Antibody substitutions against a DUF5648 protein

Our target is a DUF5648 domain-containing protein from Mesorhabditis belari, or possibly one domain of it: MLSTLLLLSLLATARTAPQTGPIEQIDCQRDSVKSCSCKSGAALTPLRRSWNGDLQDHFYTPSRDEQLNYVGLGYKVESDMGFIATATPGDCAGIVPIYRMSHVESHDHFYTTSYIEMLNYLRSYYIESTAIGYCMSGPGCGLIPLHRLTNWTIVDHLYTIDDAEKDRAMQGQYDYNGIQCYVWSSLDATDC

Our starting binder is an antibody Fv: VH: DVKLVESGGGLVKPGGSLKLSCAASGFTFSSYRMSWVRQTPEKRLEWVAIILQNGKKKYYSDSVKGRFTISRDNAKNTLYLQMSSLKSEDTAMYYCTRGSPDKSKWAALEYWGQGTSVTVSS VL: DIQMTQSPASLSASVGETVTITCRASGNVNNYLAWYQQKQGKSPQLLVYNANNLEDGVPSRFSGSGSGTQYSLKINSLQPEDFGSYYCQHYYQMRLTFGGGTKLEIK

Computed backbone of the complex, before any changes:
């Protein structure tokens, strides 16, 4: 427990807030791309999104079975939000866990790649700080930004790879939090 | 006119229970977030709980989590606070407050009732 | 939780003076900050939301400012009706915390 906290404290120096601003496209062949440092062999799976209009909550999972269970709870399946890795390959610079947390009484689900942000939400009685998969902390070949937005009116977190959806949500009741991480654009994108 | 009228306060012994009510009128109750805020005898304000419009999303302060339950009946335009396992620290004036549907005002508290007094004393 | 430190705890001033009350957060509250006025024997009333927006009906002699962890309420040219208590409140990340209050008294 104490050694785990010490290790996680070193990770706590990473940026906690999503980044905002224009995203530069990376030429994998020219720019020595960081995402290419992840060796081939990372298995990718869709980041599956669902929405419950009664609970006003977006839910994300890599698991088809878990998504189907949430359909049984009244969630409706929406478009996938790119692809995430199911495990870390050995030496993979820039890969980060996606922590999923839930809050029972509000039904809100919150996702972060920041250990410090996760600890702050645990103090707010979010539970089940489970890594559901992995994404990249920076841009690279085959990677696209996963944007995070928060609607404080209904207390919902929205993650999207769709710039038009991001822009429409920002015109509504969602505040833009920036890029949470970078996800793969296709199943084939692991090879740079 | 917006009106928020609290009731159900009183004197109670430690470990006891009370249920507070707030009758709302003058607005479409179901369109607004509602909160309980308390003011201690030392005049400190403490947020107690917030409940969102459809009653399904709730948040509690650390000091009351697990002991208090916020709820609403949108058909009766009434906000509730069920208090149990009461402590002397819970002695306060309890205000019913109305938030805003506007994201810029999220949990800023636009309207306050006159309050109902709760005293926890042995 | 993010703690709010409000200062001063009490303040004496004359009608016509300008006063400033400060609120310091233990972490970034990202401008999700409000100010309230409470007159003796009354419920609090909202003055400022989102750090620097005046609630409708609030006189323009009130202004809010600040960002990040440091916020202020300024009252220009105090009037007799401005005496009472003032509270800041953050409402960032599902948590609501008030400052300890400032009692503004007539000198």
């Amino acid at each position: 427990m104490l050694s785990t906290l010490l290790l996680l404290s070193l990770l706590a120096t990473a940026r906690t807030a999503p980044q905002t601003g224009p995203i530069e496209q990376i030429d994998c062949q020219r720019d020595s791309v960081k995402s290419c440092s992840c060796k081939s062999g990372a298995a990718l799976t869709p980041l599956r999104r669902s929405w419950n209009g009664d609970l006003q909550d977006h839910f994300y999972t890599p698991s088809r079975d878990e998504q189907l269970n949430y359909v049984g709870l009244g969630y409706k399946v929406e478009s996938d939000m790119g692809f995430i890795a199911t495990a870390t390959p050995g030496d993979c610079a820039g890969i980060v866990p996606i922590y999923r947390m839930s809050h029972v009484e509000s039904h809100d689900h919150f996702y972060t790649t920041s250990y410090i942000e996760m600890l702050n939400y645990l103090r707010s009685y979010y539970i089940e700080s489970t890594a559901i998969g992995y994404c990249m902390s920076g841009p690279g070949c085959g990677l696209i930004p996963l944007h995070r937005l928060t609607n404080w009116t209904i207390v919902d977190h929205l993650y999207t790879i769709d710039d038009a959806e991001k822009d429409r949500a920002m015109q509504g009741q969602y505040d833009y939090n920036g890029i949470q991480c970078y996800v793969w654009s296709s199943l084939d994108a692991t090879d740079c | 006119d917006v009106k928020l009228v609290e009731s159900g306060g009183g004197l109670v012994k430690p470990g006891g229970s009370l249920k507070l009510s707030c009758a709302a009128s003058g607005f479409t109750f179901s369109s607004y977030r509602m909160s309980w805020v308390r003011q201690t005898p030392e005049k400190r304000l403490e947020w107690v709980a917030i409940i969102l419009q459809n009653g399904k999303k709730k948040y509690y302060s650390d000091s009351v989590k697990g002991r208090f339950t916020i709820s609403r009946d949108n058909a009766k335009n009434t906000l509730y606070l069920q208090m149990s396992s009461l402590k002397s620290e819970d002695t306060a004036m309890y205000y019913c407050t109305r938030g805003s549907p506007d994201k810029s005002k999220w949990a800023a508290l636009e309207y306050w009732g006159q309050g109902t007094s709760v005293t926890v004393s042995s | 939780d993010i703690q709010m430190t409000q200062s001063p705890a009490s303040l004496s001033a004359s009608v016509g003076e300008t006063v400033t009350i400060t609120c310091r957060a233990s972490g970034n509250v990202n401008n999700y900050l409000a100010w309230y006025q409470q007159k003796q024997g009354k419920s609090p009333q909202l003055l400022v939301y989102n750090a620097n927006n005046l609630e409708d009906g609030v006189p323009s002699r009130f202004s809010g400012s600040g960002s990040g962890t440091q916020y202020s309420l300024k009252i220009n040219s105090l009037q007799p009706e401005d005496f009472g208590s003032y509270y800041c409140q953050h409402y960032y990340q599902m948590r609501l915390t008030f400052g300890g209050g400032t009692k503004l008294e007539i000198k």

We call the heavy chain HC and the light chain LC, and number each chain sequentially. None of these antibodies has been made or assayed, so every structure and every effect on binding is a computed prediction.

The site on the target combines helical residues such as Tyr121 and Ser124, strand residues such as His103, Val155 and Asp175, and loops carrying Asp54, Ser106, Tyr125, Trp152 and Gln173. At the start, HC CDR-H2 lies against the target around Asp54 and Ser106. CDR-H3 reaches target Trp152 and Asp175, and LC CDR-L3 meets target Tyr121 and Trp152. We compare each trial with the baseline, the best design so far, which begins as our starting antibody.

The first trial puts leucine in place of LC Gln93, in CDR-L3. This variant is predicted to bind more weakly. The glutamine rests against target Tyr121 and Trp152, and aromatic neighbours like these would ordinarily suit leucine. But the variant has no reliable modelled position on the target, so contacts cannot explain the result. We keep the starting design.

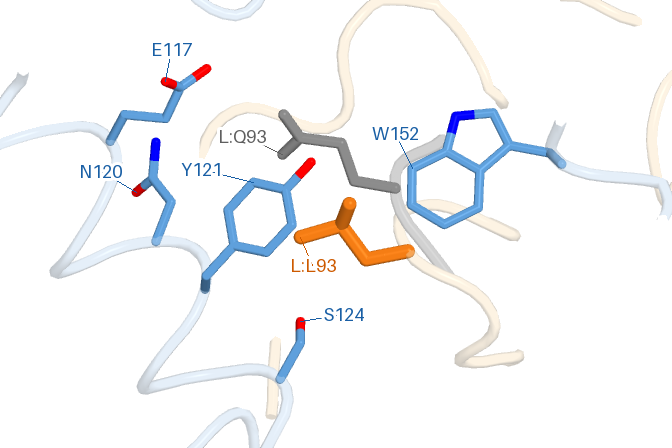
Leucine in place of LC Gln93 near target Tyr121 and Trp152, with the old side chain gray, the new one orange and target residues blue. Here and below, any dashes link polar atoms that lie close in one sampled model; the text counts only contacts that most of the models share.

Next come three HC substitutions together: leucine in place of Arg33 in CDR-H1, and serine in place of Asn54 and threonine in place of Tyr59 in CDR-H2. The modelled interaction gets weaker. In the baseline, Arg33 and Asn54 hydrogen-bond to the target backbone at Thr153 and Asp54, respectively. Tyr59 lies against target His103, Ser106 and Val155 and hydrogen-bonds to Ser106. Shorter side chains may fail to reach these partners, but the variant's placement is uncertain and we cannot single out one substitution. All three are dropped.

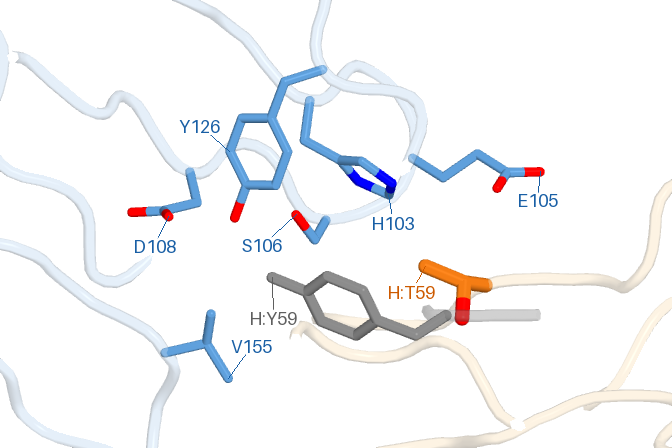
Threonine in place of HC Tyr59, with target His103, Ser106 and Val155.

Now we try glutamate in place of HC Tyr59, by itself. Predicted binding stays about the same. The ring's packing and its bond to target Ser106 give way to a hydrogen bond with target His103. Elsewhere, LC Gln93 gains a hydrogen bond to target Ser124 and LC Arg95 settles against target Tyr125, while HC Tyr60 leaves target Glu105. The gains and losses seem to cancel, and the baseline keeps its tyrosine.

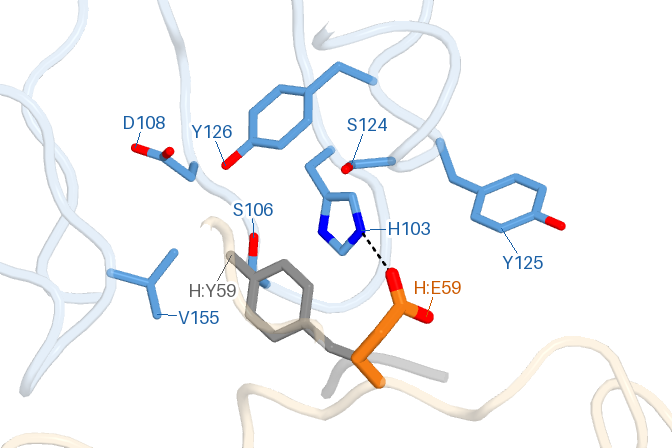
Glutamate in place of HC Tyr59, near target His103, Ser106 and Tyr126.

With threonine in place of HC Trp106, in CDR-H3, the antibody is expected to be a weaker binder. The tryptophan's broad ring system lies on target Trp152 and Val155. Threonine is far too small to cover the same hydrophobic surface, which is a plausible reason, although the prediction settles on no clear complex. Tryptophan stays.

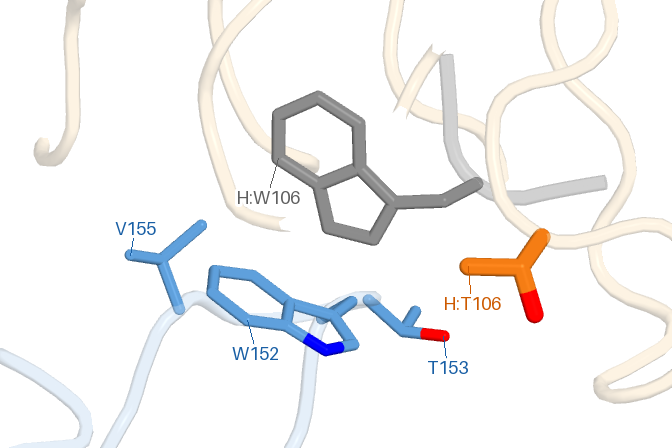
Threonine in place of HC Trp106, beside target Trp152, Thr153 and Val155.

The next trial combines aspartate in place of HC Pro101 and leucine in place of HC Lys103, both in CDR-H3, with leucine in place of LC Tyr32, in CDR-L1. We get weaker predicted binding. Pro101 only grazes the target, but Lys103 forms a salt bridge with target Asp175 and hydrogen-bonds to the backbone of Gly172 and Tyr174. Tyr32 also hydrogen-bonds to that aspartate. Leucine side chains can make none of these bonds. That is a likely cost, but with three substitutions and no trustworthy pose we cannot apportion it, and the baseline stands.

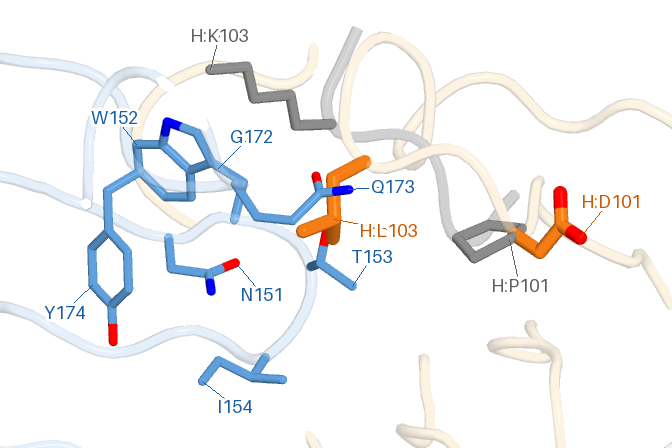
Leucine in place of HC Lys103 and aspartate in place of HC Pro101, laid onto the baseline's pose near target Thr153, Gly172, Gln173 and Tyr174.

Now consider isoleucine in place of LC Tyr91, in CDR-L3. The modelled interaction gets much stronger. Neither side chain makes a lasting contact with the target, so the effect appears to be indirect. HC Arg33 now hydrogen-bonds to the target backbone at Trp152, HC Gln53 at Thr153, and HC Lys103 at Met170. Meanwhile HC Trp106 loses its contact with target Val155, and LC Tyr32 its bond to target Asp175. Perhaps the smaller residue lets the neighbouring loops sit differently. This design becomes the baseline.

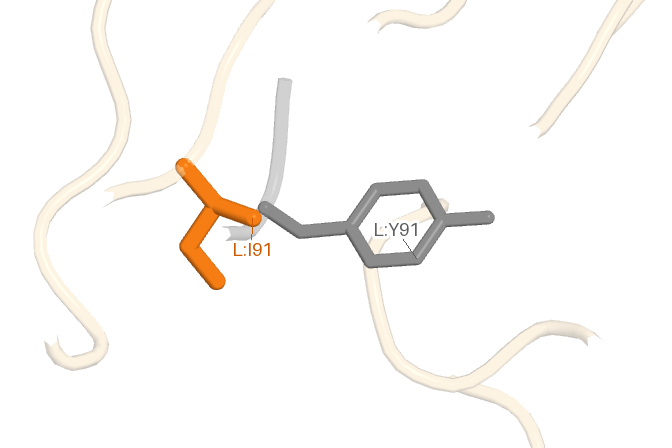
Isoleucine in place of LC Tyr91, with no target residue close enough to be drawn.

On this background we again put leucine in place of LC Gln93. The antibody is predicted to bind more tightly. Leucine gives up the hydrogen bond that glutamine now makes to target Ser124, but keeps the packing against Tyr121, Ser124 and Trp152. The same substitution was unfavorable in the first trial, and the only sequence difference is LC Ile91. We can infer that a hydrophobic side chain suits this aromatic patch, provided the loop around it is suitably arranged. Leucine is carried forward.

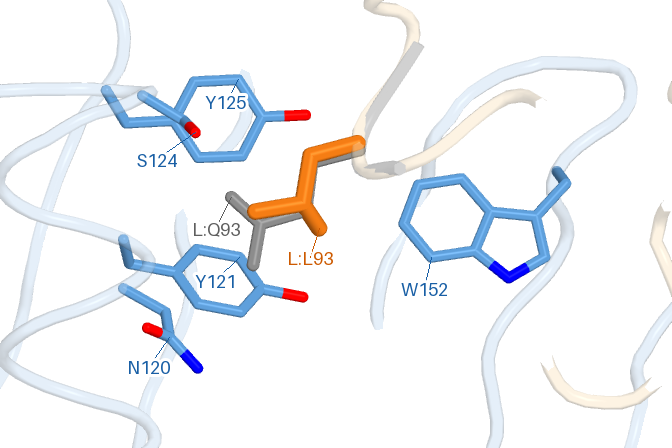
Leucine in place of LC Gln93, next to target Tyr121, Ser124 and Trp152.

Phenylalanine in place of HC Gln53, in CDR-H2, gives what is expected to be a weaker binder. The glutamine hydrogen-bonds to the backbone of target Thr153, whereas the ring simply rests against Thr153 and Ile154. The added packing apparently does not make up for covering a polar backbone group with a side chain that cannot bond to it. We retain glutamine.

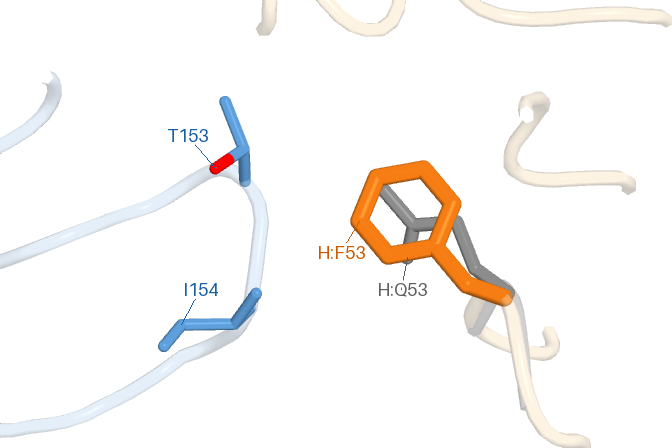
Phenylalanine in place of HC Gln53, beside target Thr153 and Ile154.

We then take histidine in place of HC Arg33, tyrosine in place of HC Ser104 in CDR-H3, and isoleucine in place of LC Leu93. Together they make the modelled interaction stronger. Ile93 keeps leucine's partners, extends to target Asn120, and hydrogen-bonds through its own backbone to target Ser124. His33 gives up arginine's bond to the target backbone, and neither it nor Tyr104 touches the target consistently.

Further away, HC Tyr59 gains a hydrogen bond to target Tyr126, and HC Lys56 packs against target Asp54. The backbone bond to target Gln173 passes from HC Lys103 to HC Pro101, and HC Gln53 lets go of target Thr153. Ile93 shows the most direct gain, but nothing isolates its contribution. All three substitutions enter the baseline.

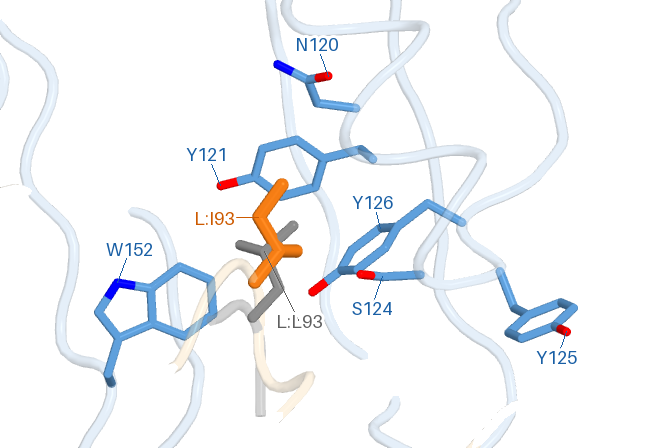
Isoleucine in place of LC Leu93, among target Asn120, Tyr121, Ser124 and Trp152.

With tyrosine in place of LC Arg95, also in CDR-L3, the design is predicted to bind much more weakly. The arginine lies along target Arg123 and hydrogen-bonds to its backbone and to Ser124. Tyrosine packs against target Ser124 and Tyr125 but makes neither bond. LC Ile93 also loses its backbone bond, LC Tyr92 its packing on target Asn120, and HC Lys56 its packing on target Asp54. A long, flexible hydrogen-bond donor seems to hold this loop against the target helix, so arginine remains.

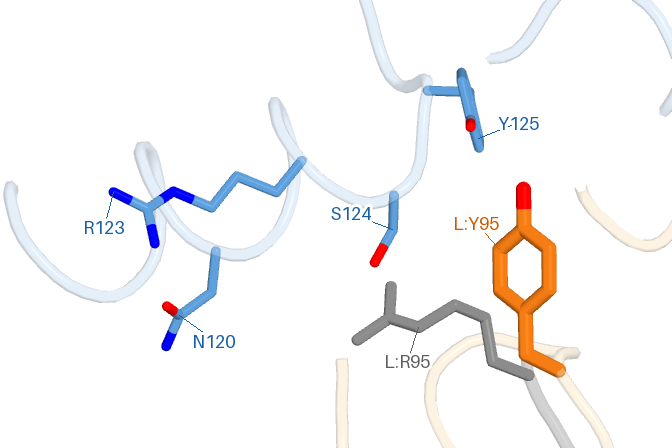
Tyrosine in place of LC Arg95, near target Arg123, Ser124 and Tyr125.

Back in CDR-H2, we try asparagine in place of HC Lys56. The modelled interaction weakens. Lysine packs against target Asp54 and forms a salt bridge with it, while its backbone bonds to target His107. The shorter, neutral asparagine only brushes target Glu105, Ser106 and His107, and LC Arg95 also loses its packing on target Arg123. Both reach and charge probably matter here, and we keep lysine.

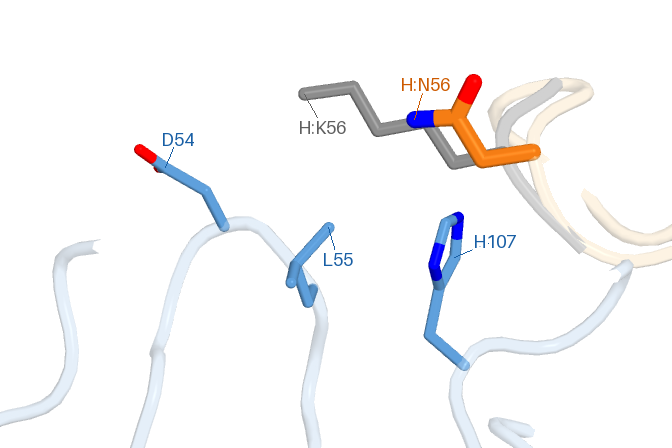
Asparagine in place of HC Lys56, with target Asp54, Leu55 and His107.

Next is threonine in place of LC Tyr32. This is expected to be a much weaker binder. In the current baseline the tyrosine once again hydrogen-bonds to target Asp175. Threonine has a hydroxyl too, but on a side chain probably too short to bridge the gap. The variant cannot be placed with confidence, and an earlier baseline did well without that bond, so the missing ring may matter as well. The baseline is unchanged.

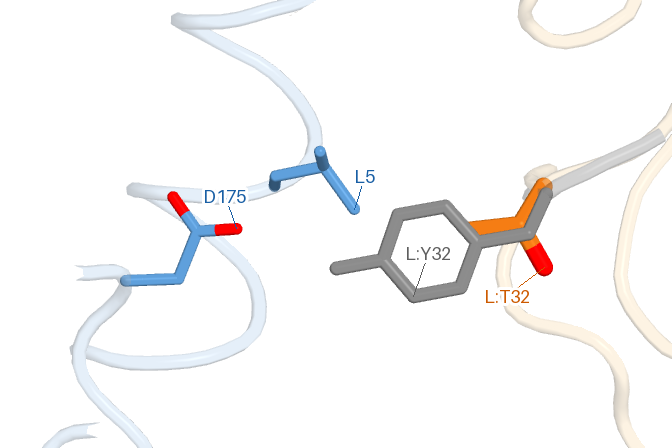
Threonine in place of LC Tyr32, laid onto the baseline's pose near target Leu5 and Asp175.

Another trial brings together histidine in place of HC Lys103, leucine in place of LC Asn50 in CDR-L2, and glutamine in place of LC Arg95. Predicted binding becomes far weaker. Asn50 has no regular partner on the target, but Lys103 pairs with target Asp175 and the nearby backbone, and Arg95 holds target Arg123 and Ser124. Histidine and glutamine are shorter and largely uncharged, so both attachments may suffer. With no dependable structure for the combination, that remains an inference. We adopt none of them.

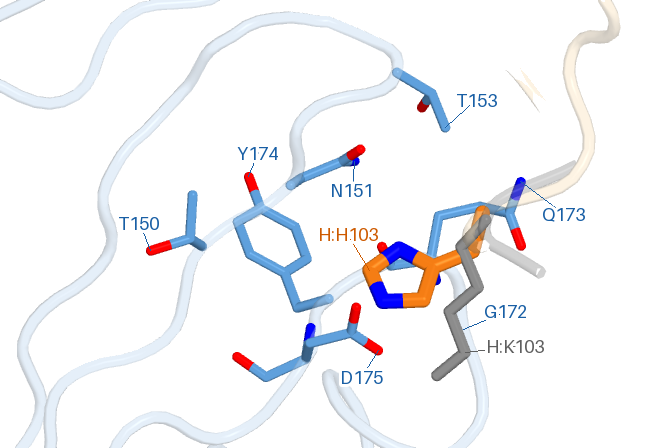
Histidine in place of HC Lys103, laid onto the baseline's pose near target Gly172, Gln173, Tyr174 and Asp175.

We also try phenylalanine in place of HC Leu52 in CDR-H2, serine in place of HC Trp106, and isoleucine in place of LC Asn52 in CDR-L2. The modelled interaction gets much weaker. Leu52 fits against target Ile154 and Val155, Trp106 now covers target Trp152 and Thr153, and Asn52 makes no consistent contact. Serine, like threonine before it, removes a large ring system, and phenylalanine may crowd its neighbours. The binding arrangement is unresolved, however, and the effects cannot be separated. We stay with the baseline.

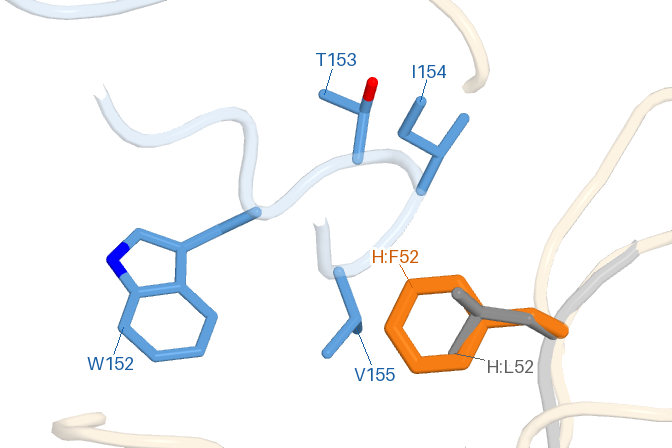
Phenylalanine in place of HC Leu52, laid onto the baseline's pose beside target Ile154 and Val155.

The best design overall therefore carries HC His33 and Tyr104 with LC Ile91 and Ile93. It has a confidently modelled interface and is predicted to bind far more tightly than the start: VH: DVKLVESGGGLVKPGGSLKLSCAASGFTFSSYHMSWVRQTPEKRLEWVAIILQNGKKKYYSDSVKGRFTISRDNAKNTLYLQMSSLKSEDTAMYYCTRGSPDKYKWAALEYWGQGTSVTVSS VL: DIQMTQSPASLSASVGETVTITCRASGNVNNYLAWYQQKQGKSPQLLVYNANNLEDGVPSRFSGSGSGTQYSLKINSLQPEDFGSYYCQHIYIMRLTFGGGTKLEIK

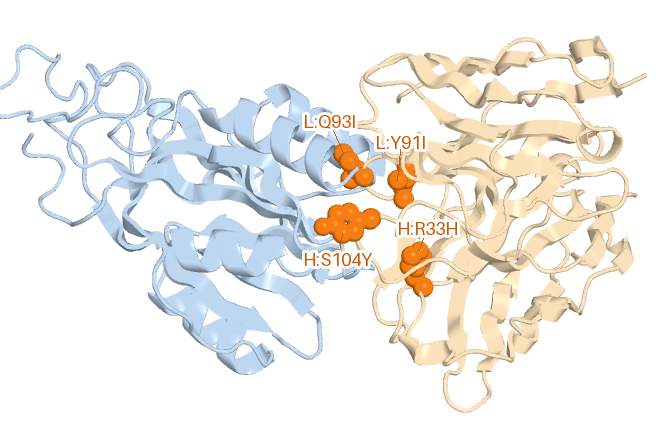
The whole final complex, with the target pale blue, the binder pale orange, and side chains that differ from the start as orange spheres.

So what does this target want? The predictions favor hydrophobic cover around its Trp152, Ile154 and Val155, supplied by HC Trp106 and Leu52 and by LC Met94 and Ile93. The aliphatic residue at LC 93 is favored only alongside isoleucine at LC 91, which appears to help without a steady contact of its own.

Around that patch, the predictions favor side chains long enough to reach polar partners: HC Lys56 for target Asp54, HC Lys103 and LC Tyr32 for target Asp175, and LC Arg95 for target Arg123 and Ser124. HC Lys57 and Lys58 add hydrogen bonds to the target backbone, though neither was varied. HC 59 accepts tyrosine or glutamate about equally on the starting background.

The predictions argue against shrinking HC Trp106 or LC Tyr32, and against removing the long, positively charged side chains at HC 56 and LC 95 and probably HC 103. They also disfavor trading a hydrogen bond to the target backbone for aromatic bulk at HC 53 or LC 95.